Researcher: The target is persephin from Neognathae, with this sequence: MGGRRLQLFRLFPLLLLLLPPPAAPSTSTPPSAPAHCALRSLRVRVRDLGLGYPSDETIEFRYCGGGCAAAPPSNHVMALSRVAPAALGAPCCRPARLEDAAFLDERMRWHRLRQVSAAGCRCVG

The starting minibinder is: QNEEEELEELQEKQKESYKKIKKKAKNAELKSLFKQFKELIIDGDYKEAMEVWEKIIKAFLKQ

Modeller: All effects on binding are predicted from computed structures, and none is tested by experiment.

Researcher: Does K31R+F34L+I42V make this binder stickier to the target?

Modeller: No, it is predicted to be far less sticky. In the starting binder, I42 on helix 2 rests against target D100, A101 and A102 and makes a backbone hydrogen bond to R112. Binder K31 and F34 have no stable contacts. The candidate has no reliable placement on the target, so the cause is unclear, and the starting design remains the incumbent.

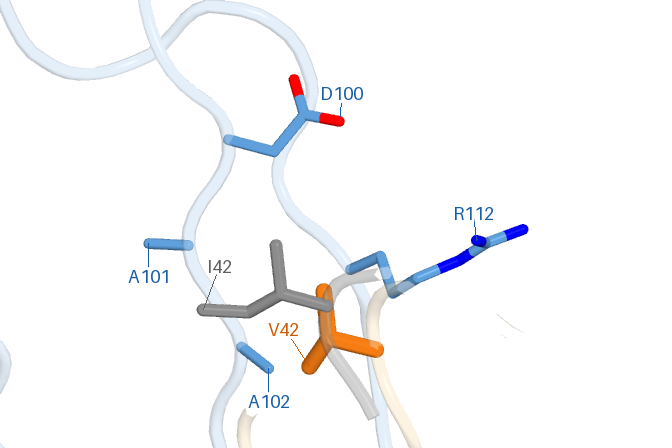
I42V is overlaid on the earlier pose, with the old side chain gray, the new one orange, and target D100, A101, A102 and R112 blue. The close-ups each come from a single predicted structure, whose polar contacts are dashed; some don't hold up in repeat predictions, and the text doesn't count them.

Researcher: Explain what K31R+I42V+D45K does to binding.

Modeller: It enhances predicted binding, and all three mutations enter the incumbent. The smaller V42 still touches target D100, A101 and A102, though the hydrogen bond to R112 goes. Binder R31 and loop residue K45 make no lasting contacts, while binder E8 gains a salt bridge to target R109. That bridge may help, but no single mutation can take the credit.

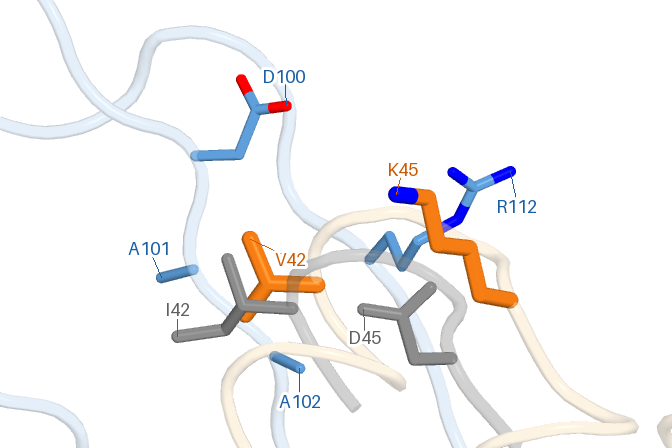
I42V and D45K appear with target D100, A101, A102 and R112.

Researcher: Tag N2P+Q11L+Q14K+K19E as better, worse or a tie.

Modeller: Far worse in the prediction, with no dependable pose. On the incumbent's helix 1, Q11 and Q14 hydrogen-bond to target W110, and K19 pairs with target E57. Glutamate at 19 could repel E57, although the other mutations may also contribute.

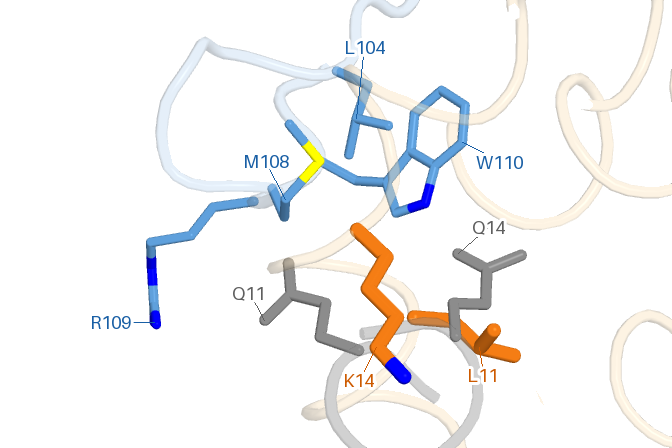
Q11L and Q14K are overlaid on the earlier pose beside target R109 and W110.

Researcher: Does E3D+E16D+Y18L make the binder stickier?

Modeller: No, it is modelled as less sticky. Both shortened acids lose only glancing contacts. On helix 1, Y18 lies against target L104 and W110, whereas leucine touches L104 and M108. Binder K19 and K22 find new packing, but binder L7 loses target W110, and K19 loses target E57 and L104. I infer that the broad aromatic ring seats the helix against W110 better than leucine does.

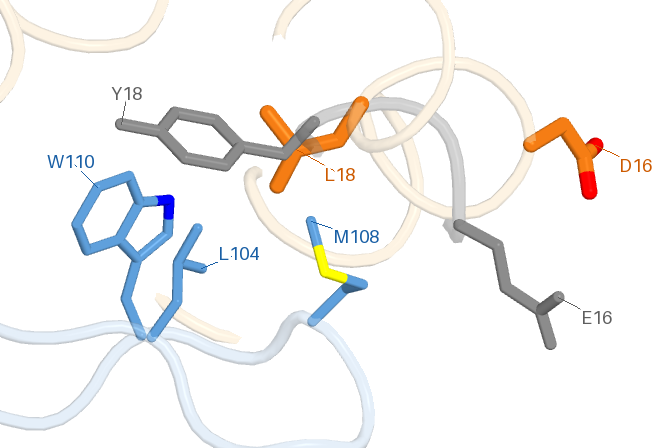
Y18L and E16D appear with target L104, M108 and W110, with the old binder overlaid on the new pose.

Researcher: What does E8Y+E16K+V42A do to binding?

Modeller: It leaves predicted binding about unchanged, so the incumbent stays. Y8 gives up the salt bridge to target R109, and position 16 still only grazes target M108. A42 keeps target D100 and A101, loses A102 and regains the backbone hydrogen bond to R112. Binder K38 also loses its packing against A102, while binder K19 gains target M108. The gains may offset the losses.

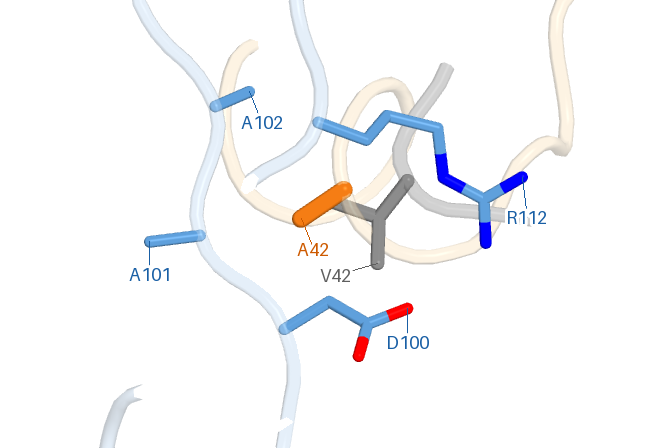
V42A appears with target D100, A101, A102 and R112.

Researcher: Is L10V+E16N+I41V better, worse or a tie?

Modeller: Much worse, as computed, with no credible pose. Binder L10 and E16 have little or no contact, but I41 on helix 2 leans on target W110. Valine is one carbon smaller and may cover that ring less well, though this candidate does not isolate it.

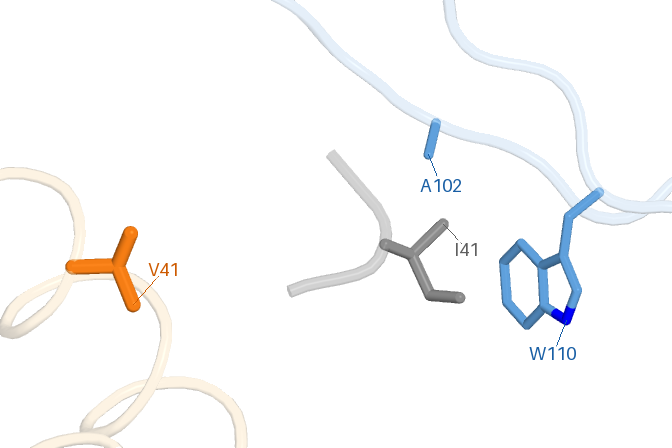
I41V is overlaid on the earlier pose near target A102 and W110.

Researcher: Is the binder stickier with E8S+K15Q+E16D+K19A?

Modeller: No, it is expected to be far less sticky, and its placement is uncertain. These helix 1 mutations remove the side chains that form salt bridges to target R109 and E57, and alter two that brush M108. The R109 bridge also disappears in the tied candidate, so K19A, which removes the partner of E57, is a likelier suspect than E8S.

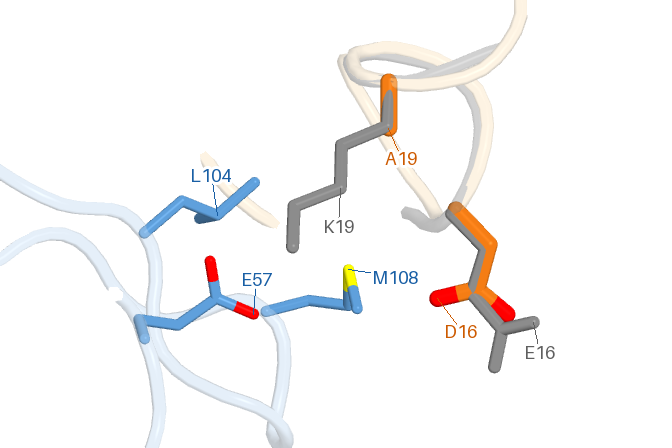
K19A and E16D are overlaid on the earlier pose beside target E57, L104 and M108.

Researcher: Explain the effect of Q14I+V42S+D43L.

Modeller: It severely impairs predicted binding, leaving no trustworthy pose. Isoleucine cannot reproduce a side-chain hydrogen bond from binder Q14 to target W110. Serine brings a hydroxyl to the spot where V42 meets target A101 and A102, and D43L removes an acid near target R112. Any of these could matter.

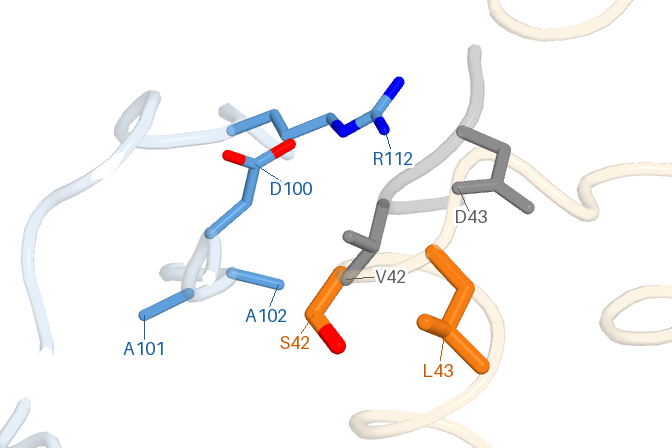
V42S and D43L appear with target D100, A101, A102 and R112.

Researcher: Which tag fits Q14L+I41V+I57L+F60Y: better, worse or tie?

Modeller: Worse, by a wide predicted margin, with no settled placement. Binder Q14 and I41 both engage target W110, so changing them may loosen the hold on that residue. I57 and F60 on helix 3 have no regular target contact, and any effect from them is probably indirect.

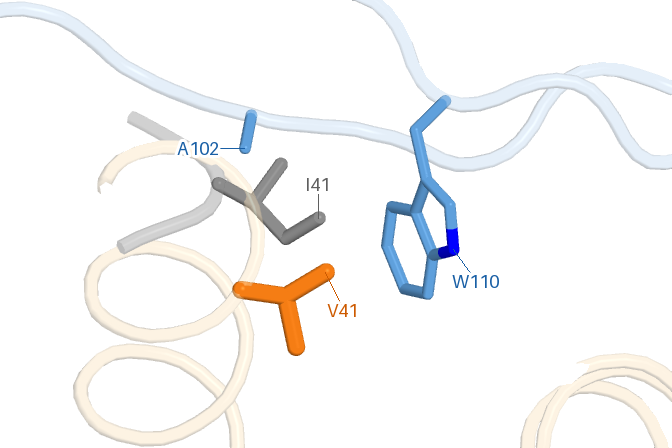
I41V appears with target A102 and W110.

Researcher: Does L10Y+V42D+D43E make it stickier?

Modeller: No, the prediction is far less sticky, without a reliable pose. Binder L10 has no stable contact, and D43 only skims target R112. V42, however, sits against target D100, A101 and A102. Aspartate there would plausibly pay for shedding water while facing another negative charge.

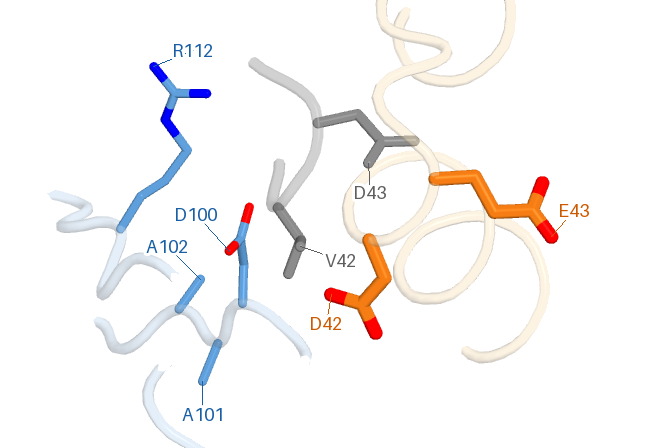
V42D and D43E are overlaid on the earlier pose near target D100, A101, A102 and R112.

Researcher: How does E3Y+K19E+F37M+K38L affect binding?

Modeller: It greatly impairs modelled binding, and no convincing pose emerges. Binder E3 is peripheral, but F37 and K38 on helix 2 both press against target W110, with K38 also touching target A102. K19E again reverses a charge facing target E57. Disturbed packing and repulsion are both possible causes.

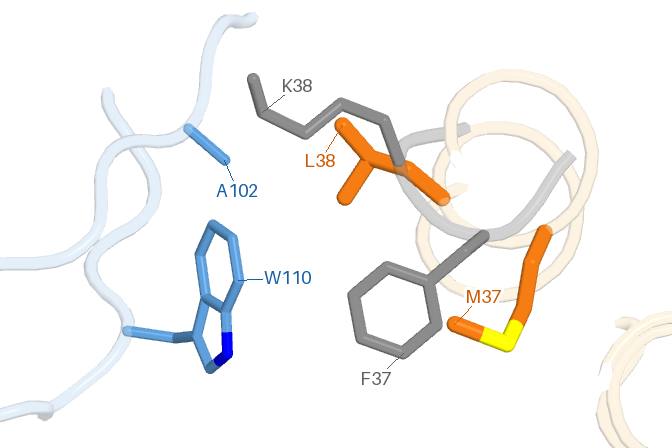
K38L and F37M are overlaid on the earlier pose beside target A102 and W110.

Researcher: Tag Q11L+K22Q+N27T as better, worse or a tie.

Modeller: Better in the prediction, and it becomes the incumbent. Where K22 on helix 1 has no lasting contact, Q22 lies against target E57 and hydrogen-bonds to the backbone of T58, a job that suits an amide. L11 loses glutamine's contacts with target R109 and W110, and loop position 27 stays uninvolved.

The pose also shifts. Binder K15 now meets target L104 and M108 and hydrogen-bonds to the M108 backbone, while binder L7, E8 and Q14 lose their links to target R109 or W110. Moving the grip further along helix 1 seems worthwhile, though the mutations' separate effects are unknown.

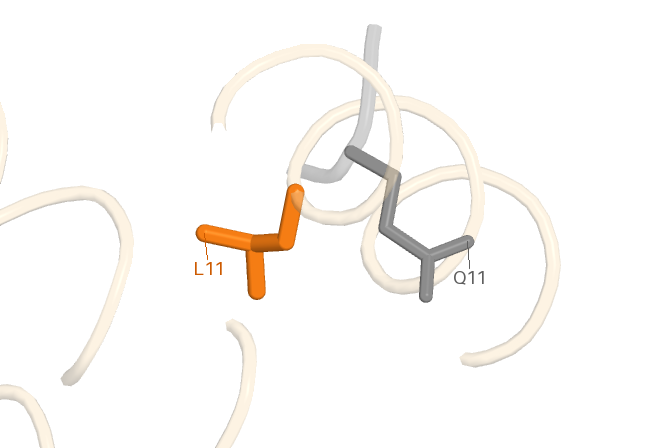
Q11L is shown with the old binder overlaid on the new pose and no target residue close enough to draw.

Researcher: Does K35Q+K38E+E39N+D43M make the binder stickier?

Modeller: No, it is computed to be much less sticky and cannot be placed reliably. The incumbent's helix 2 pairs K35 with target E99, K38 with target E57, and D43 with target R112, while E39 has no steady partner. Removing those salt bridges and turning an acid toward E57 probably outweighs any relief of the repulsion between binder K35 and target R62.

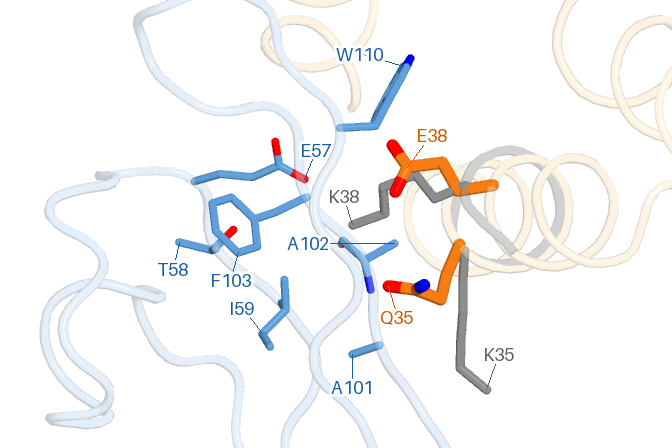
K38E and K35Q are overlaid on the earlier pose with target residues including E57, A102 and W110.

Researcher: Explain what Q22N+E39P+V42M does to binding.

Modeller: It sharply impairs predicted binding, with no dependable pose. The shorter N22 may not reach the backbone of target T58. Proline at 39 lacks the backbone hydrogen that a regular helix needs, and methionine may crowd the site where V42 meets target A102 and R112. These explanations cannot be separated.

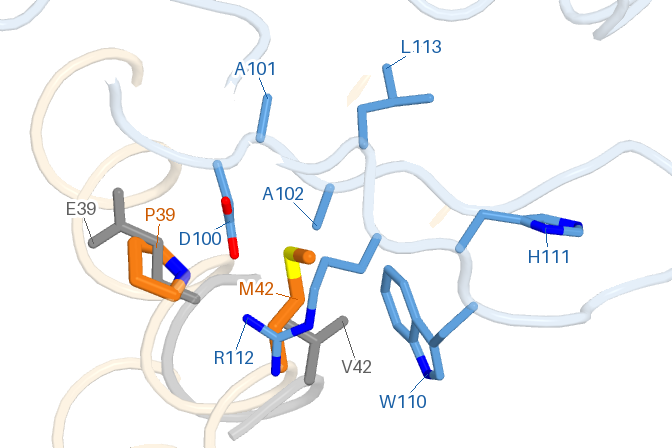
V42M and E39P are overlaid on the earlier pose with target residues including D100, A101, A102 and R112.

Researcher: Better, worse or tie for K15I+R31P+E39K?

Modeller: Far worse, as modelled, and the pose is unresolved. Binder K15 lies along target L104, M108 and W110 and hydrogen-bonds to the M108 backbone, a combination that isoleucine's side chain cannot offer. R31 touches target R43 despite their like charges, and proline there might distort helix 2. The role of E39K is unclear.

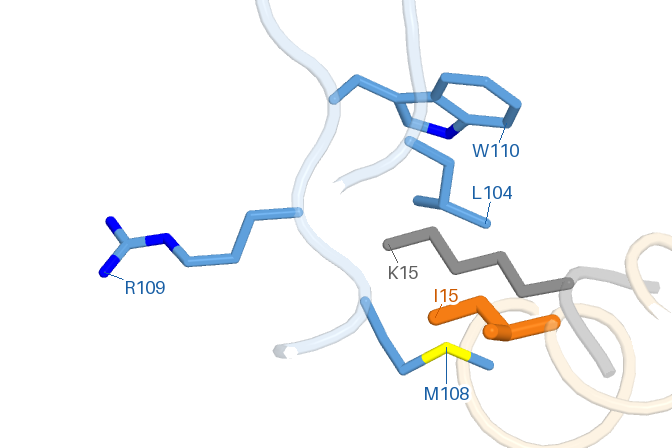
K15I is overlaid on the earlier pose near target L104, M108, R109 and W110.

Researcher: Does L10A+F34L+E39M+I57L make it stickier?

Modeller: Yes, it is predicted to be stickier and takes over as the incumbent. Unlike glutamate, M39 settles against target D100 and A101, plausibly because a flexible, neutral side chain suits a spot beside an acid. Binder K19 gains a hydrogen bond to the backbone of target D105, and K35 gains a salt bridge to target E60. Binder A10, L34 and L57 make no stable contacts but could help indirectly. F34L and I57L also occur in candidates that fare far worse, so a poor combination does not condemn each member.

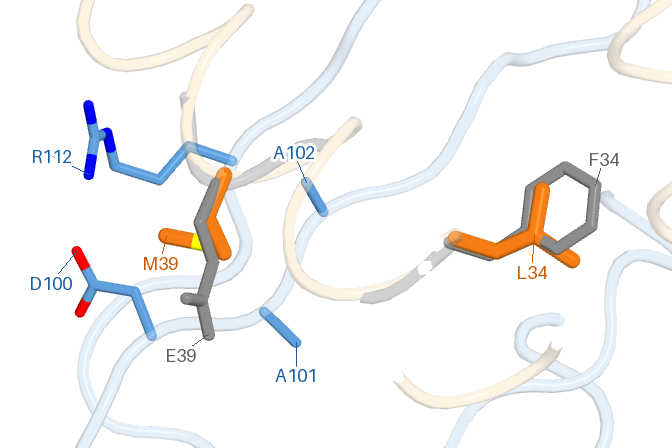
E39M and F34L appear with target D100, A101, A102 and R112.

Researcher: Which design is best overall?

Modeller: It carries L10A+Q11L+K22Q+N27T+K31R+F34L+E39M+I42V+D45K+I57L. It is predicted to bind far better than the start, with a confidently modelled interface. Its sequence is: QNEEEELEEALEKQKESYKKIQKKAKTAELRSLLKQFKMLIVDGKYKEAMEVWEKILKAFLKQ

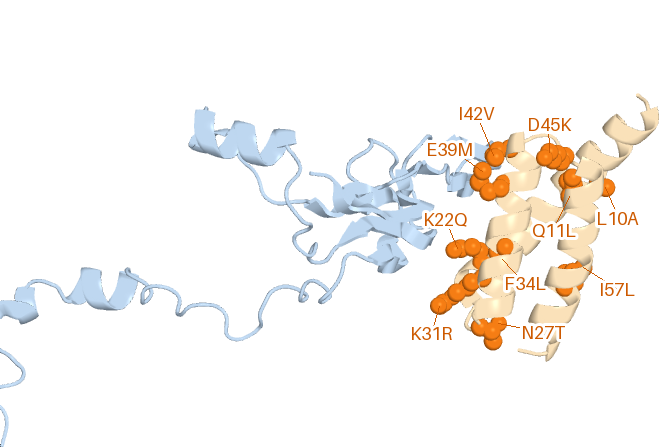
The whole final complex shows the target in pale blue, the binder in pale orange, and side chains that differ from the start as orange spheres.

Researcher: What does this target want from a binder?

Modeller: The predictions favor two helices covering the target's strands around A102, L104, M108 and W110. On the binder, that means aromatic Y18 and F37, hydrophobic I41, and lysines at 15, 19 and 38, whose long stems can pack while their tips make polar contacts. Position 42 appears to suit a compact nonpolar residue such as valine, and position 39 a neutral one such as methionine.

Around that patch, the predictions favor matched polar partners. Binder Q22 hydrogen-bonds to target T58, while salt bridges join K38 to target E57, K35 to target E60 and E99, K19 to target E106, and D43 to target R112.

They disfavor candidates with acids at binder positions 19, 38 or 42, serine or methionine at 42, smaller side chains at 18 or 41, or proline in helix 2. Each preference is an inference, because every candidate changes several residues at once.